Nanobody substitutions at a glutaredoxin interface

The target is glutaredoxin: MSQVVVYSSDWCPYCMRAKALLEKKGVAFEEIKVDGKPQVRAEMAQKAGRTSVPQIWIGTRHIGGCDDLFALERAGKLDALLSA

The starting binder is a nanobody (VHH): EVQLVESGGGLVQPGRSLTLSCAASGFTFSTSLLGWYRQAPGKQRELVAAIWEDLSNYADSVKGRFTISRDNAKNSIYLQMNSLRPEDTALYYCAKLKLSRYDNSDPADALYWGQGTQVTVSS

Modelled complex:
Amino acid sequence: MSQVVVYSSDWCPYCMRAKALLEKKGVAFEEIKVDGKPQVRAEMAQKAGRTSVPQIWIGTRHIGGCDDLFALERAGKLDALLSA
Amino acid sequence: EVQLVESGGGLVQPGRSLTLSCAASGFTFSTSLLGWYRQAPGKQRELVAAIWEDLSNYADSVKGRFTISRDNAKNSIYLQMNSLRPEDTALYYCAKLKLSRYDNSDPADALYWGQGTQVTVSS
Repeated sequence: MSQVVVYSSDWCPYCMRAKALLEKKGVAFEEIKVDGKPQVRAEMAQKAGRTSVPQIWIGTRHIGGCDDLFALERAGKLDALLSA
Repeated sequence: EVQLVESGGGLVQPGRSLTLSCAASGFTFSTSLLGWYRQAPGKQRELVAAIWEDLSNYADSVKGRFTISRDNAKNSIYLQMNSLRPEDTALYYCAKLKLSRYDNSDPADALYWGQGTQVTVSS
């Protein structure tokens, strides 16, 4: 069972969209909120190479943001990554 | 001209329910990030619920008690408030929020909001 981690912000629409897809698939994920936590956001940016939210990992694999997650879903690859 | 007109506030006893309504005009409603703020006396304004398309989120203090919804045909959003508590007493504002694709570090910036509707929860 792969661990899923999402860096997110409470009022970010793309965070809402990414989480909704994971929830629809019944996937448990750890949510790391960046709101009011500049050191947490800096940690995310260092690990992801990007400053925007959301940022998503499945296991050790950096997936990217909301668009990247949905691209995997459209390509039919997301389920296999989640179950690996 | 952007207009947001709130209604539905009132005086209610703790544990009761209210539904707030907001009629919107002057902008593309169906694609906007919309929400409800509240401001209690002596406190800063806080965002309690927001909706974008069919997705919504809530402040922790109201989650499970409040439900935001949208009716695109009526250009309206609603806030169903259940199990009301005295700490929910506030002036409630409907708002059109900033939608940014680059940096959401402060996504709760309201671009427009109405005059508000008062909700008072008192025994």

The site centers on the target's loop residues D10, W11 and C12 and helical residues P13, Y14, M16 and R17, a largely hydrophobic patch with charged edges. Numbering runs sequentially along each chain and follows no antibody scheme. All structures and outcomes here are computed predictions, not laboratory measurements. Each trial is compared with the parent sequence, the best design up to that point.

Problem: What happens when the binder takes L to W at position 55 and N to Y at position 57 in CDR2, plus N to W at position 104 in CDR3?

Solution: The variant ranks far lower. In the parent, L55 rests on target M16 and R17, N57 hydrogen-bonds to the target's D10 backbone, and N104 meets target C12. The larger rings may crowd the site, but the variant cannot be placed reliably.

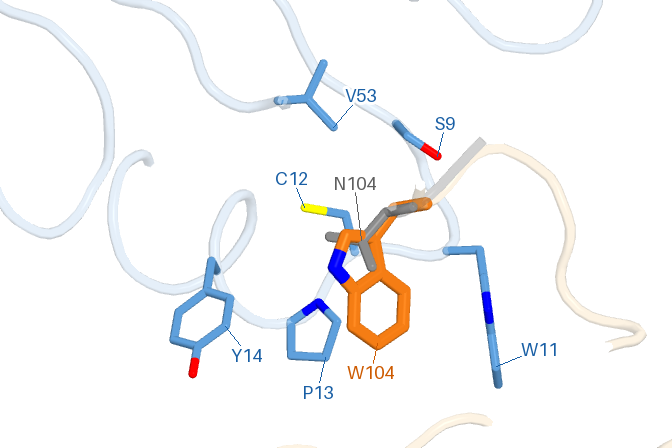
N to W at position 104 is shown with the old side chain gray, the new one orange, and target residues including W11, C12 and P13 blue. These views use one predicted model apiece and draw its polar contacts as dashes; a bond that most other predictions lack is treated as absent in the text.

Problem: How does L to Y at position 33 in CDR1 fare with W to F at position 52 in CDR2?

Solution: The pair ranks higher and becomes the parent sequence. Y33 keeps leucine's contact with target P13, adds M16 and hydrogen-bonds to the W11 backbone. The smaller F52 holds target P13 but loses R17 and Y14, which binder L99 now meets. Tyrosine's ring and hydroxyl plausibly outweigh that loss, though neither substitution is tested alone.

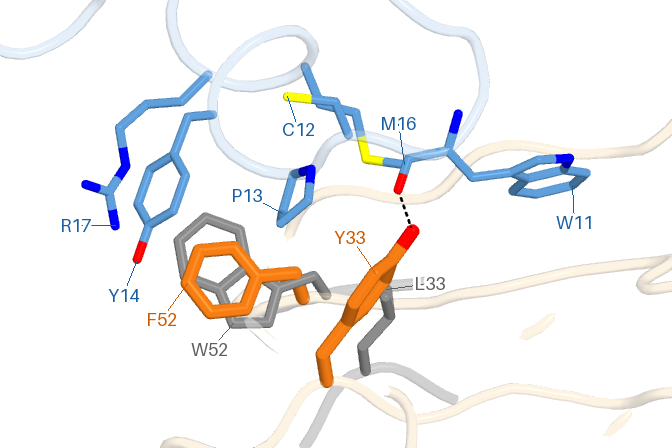
L to Y at position 33 and W to F at position 52 appear with target W11, P13, Y14, M16 and R17.

Problem: What comes of A to M at position 50 and A to W at position 59, both in CDR2?

Solution: They are expected to reduce affinity. M50 lies against target W11 as alanine does, and W59 turns a faint W11 contact into fuller packing. These contacts do not explain the drop.

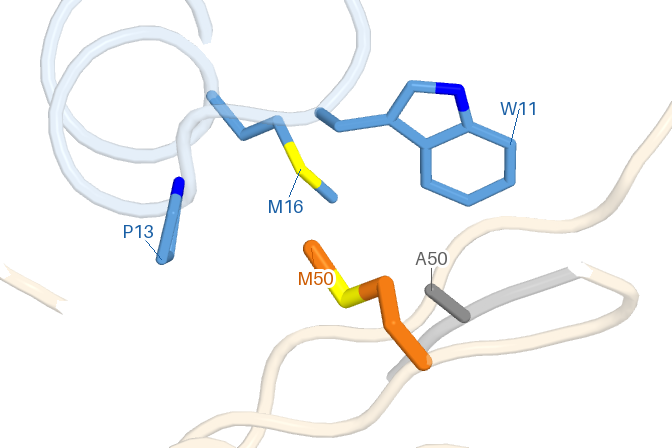
A to M at position 50 is drawn with target W11, P13 and M16.

Problem: What about Y to E at position 33, with R to Y at position 101 and D to E at position 103 in CDR3?

Solution: This trial underperforms badly in silico and yields no dependable structure. It removes the Y33 ring and the salt bridge from R101 to target D67, while D103 has no stable contact to lose. A carboxylate probably suits the target's nonpolar P13 and M16 poorly.

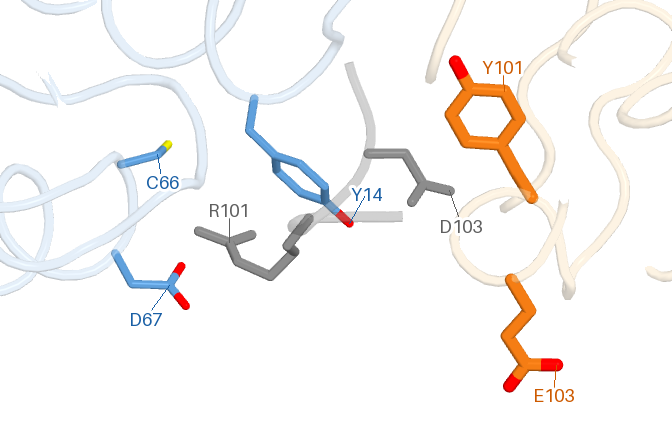
R to Y at position 101 and D to E at position 103 are overlaid on the parent's pose beside target Y14, C66 and D67.

Problem: How does the binder respond to Y to S at position 33 and Y to S at position 102 in CDR3?

Solution: It ranks lower. S33 only grazes target P13 and loses the backbone hydrogen bond, while S102 gives up packing on target S52. Serine keeps a hydroxyl but seems too short to stand in for tyrosine.

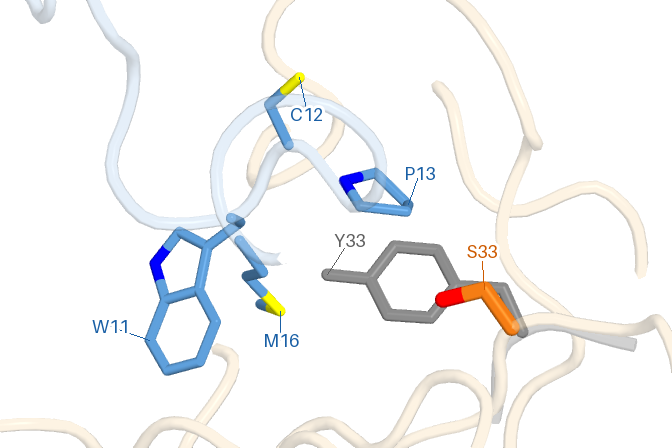
Y to S at position 33 is shown with target W11, P13 and M16.

Problem: What follows from F to W at position 52 with L to R at position 99 in CDR3?

Solution: The variant outperforms the parent in silico and replaces it. W52 again spans target P13, Y14 and R17, whereas R99 keeps target P13 but loses Y14, and binder P107 leaves target W11. The broader indole is the likelier source of the gain.

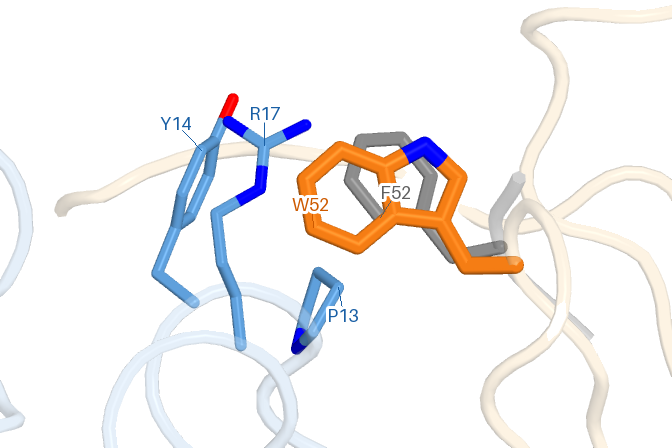
F to W at position 52 appears with target P13, Y14 and R17.

Problem: Where does L to F at position 55 rank when paired with S to L at position 100 in CDR3?

Solution: It ranks far lower. F55 retains target M16 and R17 and adds A20, L100 brushes target Y14 as serine does, and binder R99 gains a hydrogen bond to that tyrosine. The added contacts leave the large loss unexplained.

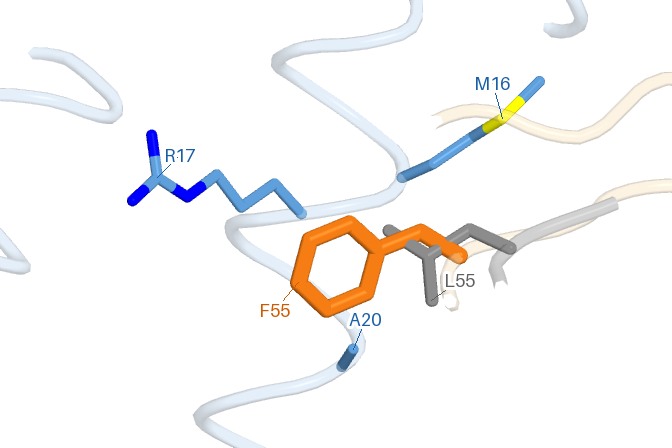
L to F at position 55 is drawn with target M16, R17 and A20.

Problem: What if CDR3 takes R to L at position 99, N to T at position 104 and P to G at position 107?

Solution: The set is expected to enhance affinity and is carried forward. L99 regains target Y14. Where N104 only skims the target's helical R41, T104 hydrogen-bonds to it through the binder backbone and packs against target S52. That arginine also gains a hydrogen bond from the binder's S105 backbone and a salt bridge with binder D106. G107 makes little contact, but replacing rigid proline may let the loop settle; the credit cannot be divided.

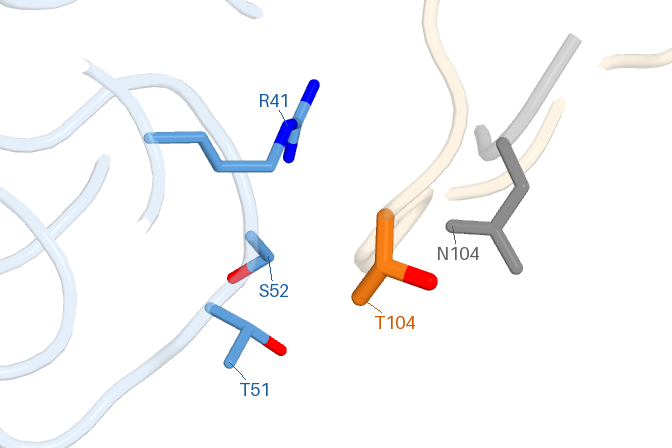
N to T at position 104 is shown with target R41, T51 and S52, the old binder overlaid on the new pose.

Problem: What is the effect of S to A at position 56 and N to M at position 57 in CDR2?

Solution: The variant underperforms in silico. Position 56 stays marginal. M57 lies against target W11, P13 and M16 but lacks asparagine's hydrogen bond to the D10 backbone, suggesting that extra nonpolar contact does not repay the lost amide.

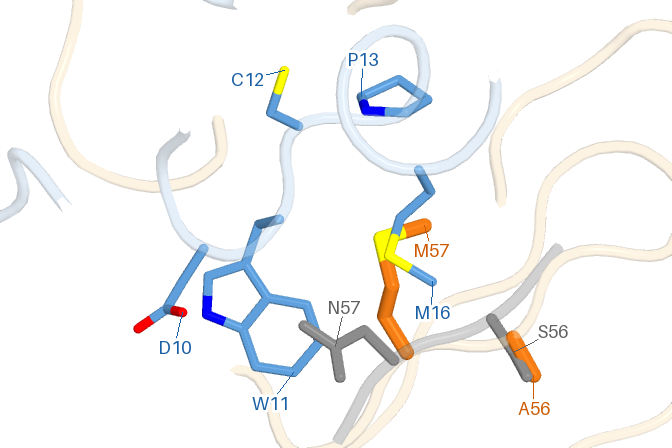
S to A at position 56 and N to M at position 57 appear with target D10, W11, P13 and M16.

Problem: How do Y to D at position 102 and D to T at position 109 in CDR3 compare with the parent?

Solution: They rank about level, so the parent stays. D102 loses tyrosine's hydrogen bond to target D67, which appears dispensable. Neither residue at position 109 engages the target consistently.

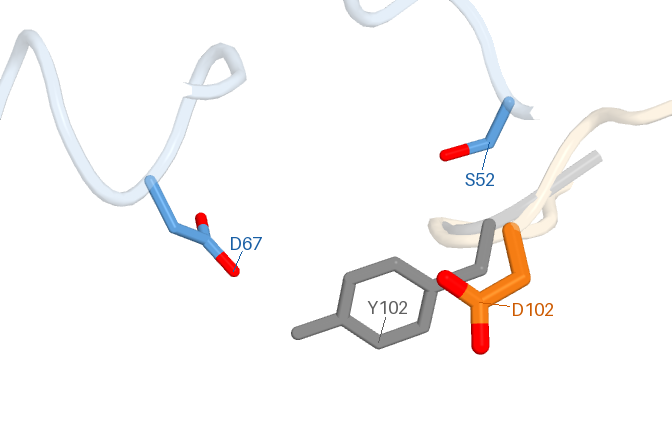
Y to D at position 102 is drawn with target S52 and D67.

Problem: What results from E to D at position 53 and Y to L at position 58 in CDR2?

Solution: Predicted affinity is essentially unchanged, and neither is kept. The shorter D53 loses the salt bridge to target R17, perhaps cheaply because water competes for such charges. Position 58 stays at the fringe of target W11.

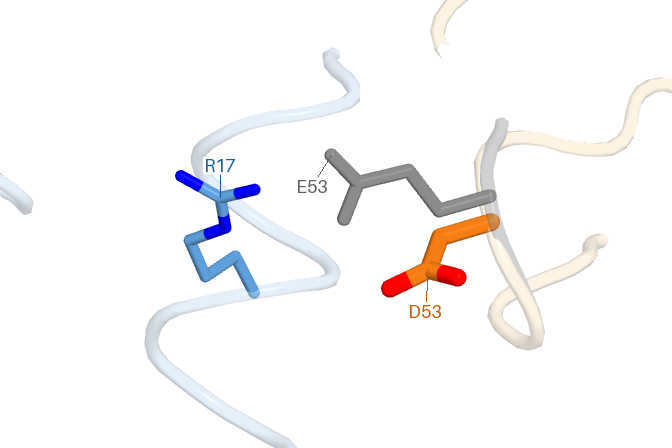
E to D at position 53 is shown with target R17.

Problem: How does Y to W at position 33 do alongside W to F at position 52?

Solution: The pair ranks lower. W33 packs against target W11 and P13 but loses M16 and the backbone hydrogen bond. F52 keeps all of tryptophan's partners this time, so position 33 is the likelier cause. New contacts from binder L55 to target A20 and binder D103 to target R41 do not compensate.

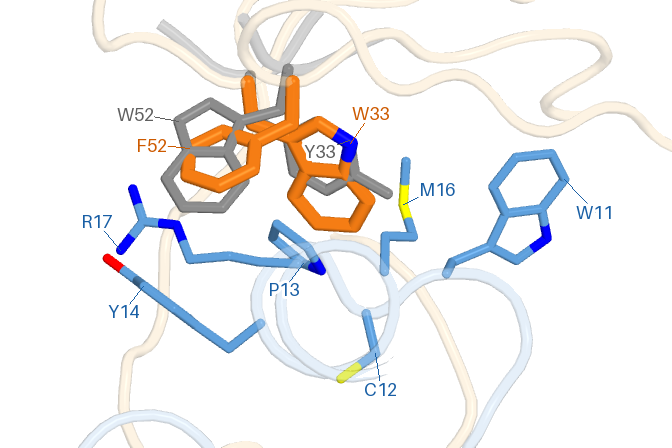
Y to W at position 33 and W to F at position 52 appear with target W11, P13, Y14, M16 and R17.

Problem: What happens with R to E at position 101 and D to Q at position 103?

Solution: The ranking holds about steady, and the parent remains. E101 keeps target Y14 but loses the D67 salt bridge, and binder S105 releases target R41. Meanwhile the once peripheral position 103 meets target C12 and pairs backbones with target V53, and binder Y102 packs against target D67. Gains and losses may cancel.

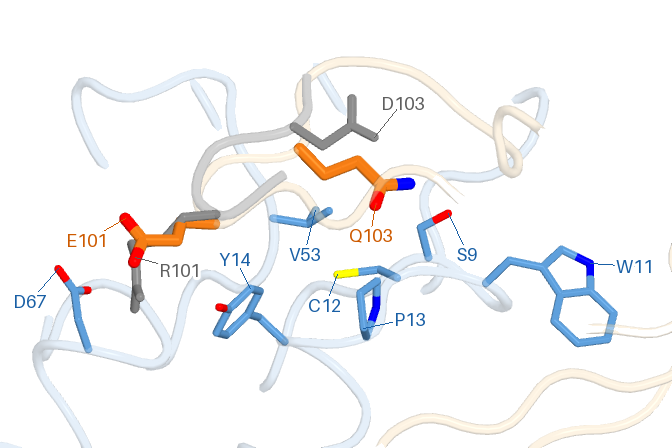
R to E at position 101 and D to Q at position 103 are drawn with target C12, Y14, V53 and D67.

Problem: What about combining W to F at position 52, N to M at position 57 and T to S at position 104?

Solution: This is expected to reduce affinity sharply. F52 loses target Y14 and R17, M57 trades its bond to target D10 for packing, S104 leaves target S52, and S105 releases target R41. These losses may add up, despite a new salt bridge from binder D54 to target R17 and contact between binder A59 and target W11.

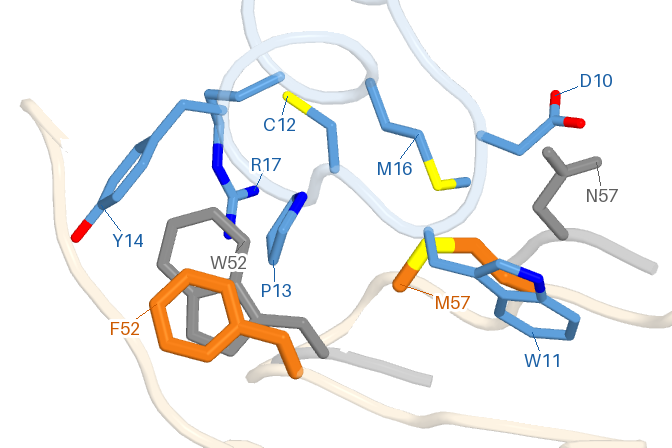
W to F at position 52 and N to M at position 57 are shown with target D10, W11, P13, Y14 and R17.

Problem: Where do S to N at position 56 and Y to R at position 102 leave the design?

Solution: It roughly ties with the parent, which is retained. N56, like serine, scarcely reaches target M16. R102 loses the hydrogen bond to target D67 and approaches the similarly charged target R50, with no evident penalty.

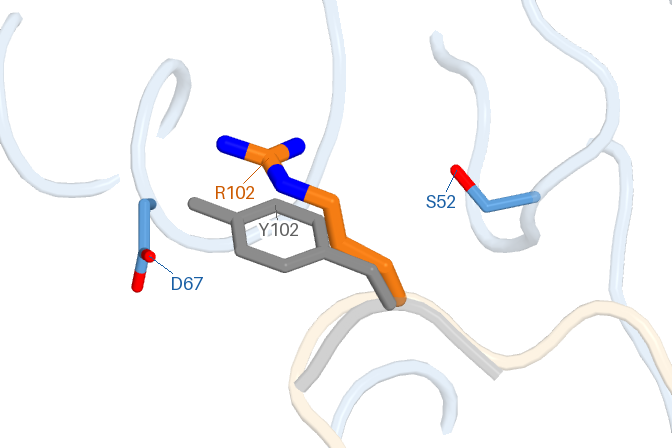
Y to R at position 102 appears with target S52 and D67.

Problem: What comes of T to S at position 104 with G to A at position 107?

Solution: The variant performs comparably in silico and is not adopted. S104 keeps the backbone bond to target R41 and swaps target S52 for packing and a hydrogen bond with T51. A107 loses glycine's faint contacts, and binder S105 its bond to target R41. Either small hydroxyl residue seems workable at 104 in this setting.

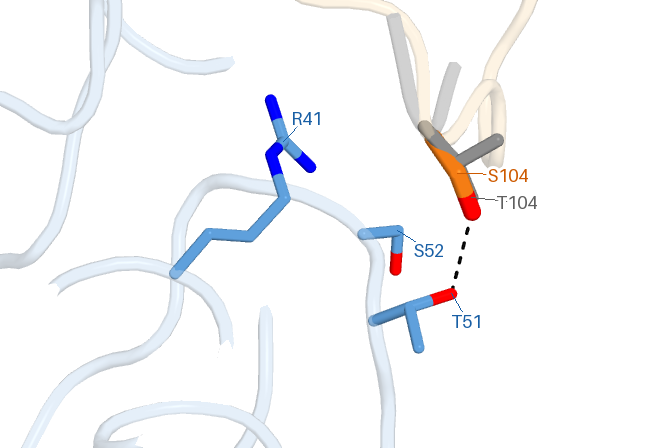
T to S at position 104 is drawn with target R41, T51 and S52.

The best design comes from the eighth trial and ranks far higher than the start, with a confidently predicted interface. Its net substitutions are L to Y at position 33, N to T at position 104 and P to G at position 107.

Its sequence is: EVQLVESGGGLVQPGRSLTLSCAASGFTFSTSYLGWYRQAPGKQRELVAAIWEDLSNYADSVKGRFTISRDNAKNSIYLQMNSLRPEDTALYYCAKLKLSRYDTSDGADALYWGQGTQVTVSS

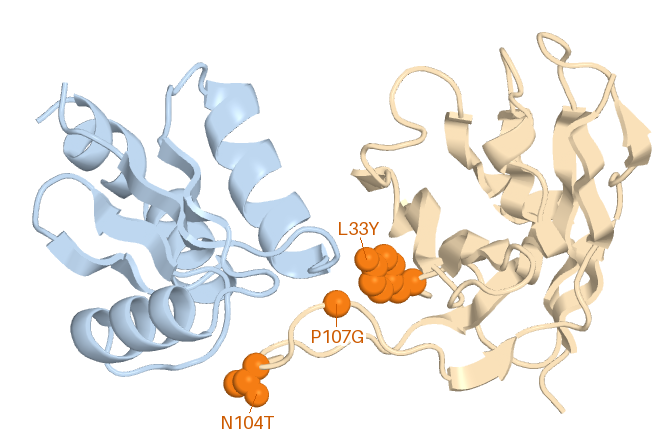
The whole final complex shows the target in pale blue and the binder in pale orange, with side chains that differ from the start as orange spheres.

The predictions favor a binder that covers the target's W11, P13, Y14 and M16 while hydrogen-bonding to the neighboring backbone. Since substitutions come in groups, each preference is an inference: tyrosine at 33 for its ring and hydroxyl, a broad tryptophan at 52, asparagine's amide at 57, and leucine at 55. Binder A50 and framework L47 sit against target W11, and L99 covers target P13 and Y14. In CDR3, the predictions favor a small hydroxyl residue at 104 and a small residue at 107, with the loop engaging target R41. Binder positions 53, 101 and 102 tolerate the changes tried, even when a polar contact is lost. What the predictions disfavor is replacing Y33 or N57, and adding bulk in the combinations tried at 50 and 59 or at 55 and 100.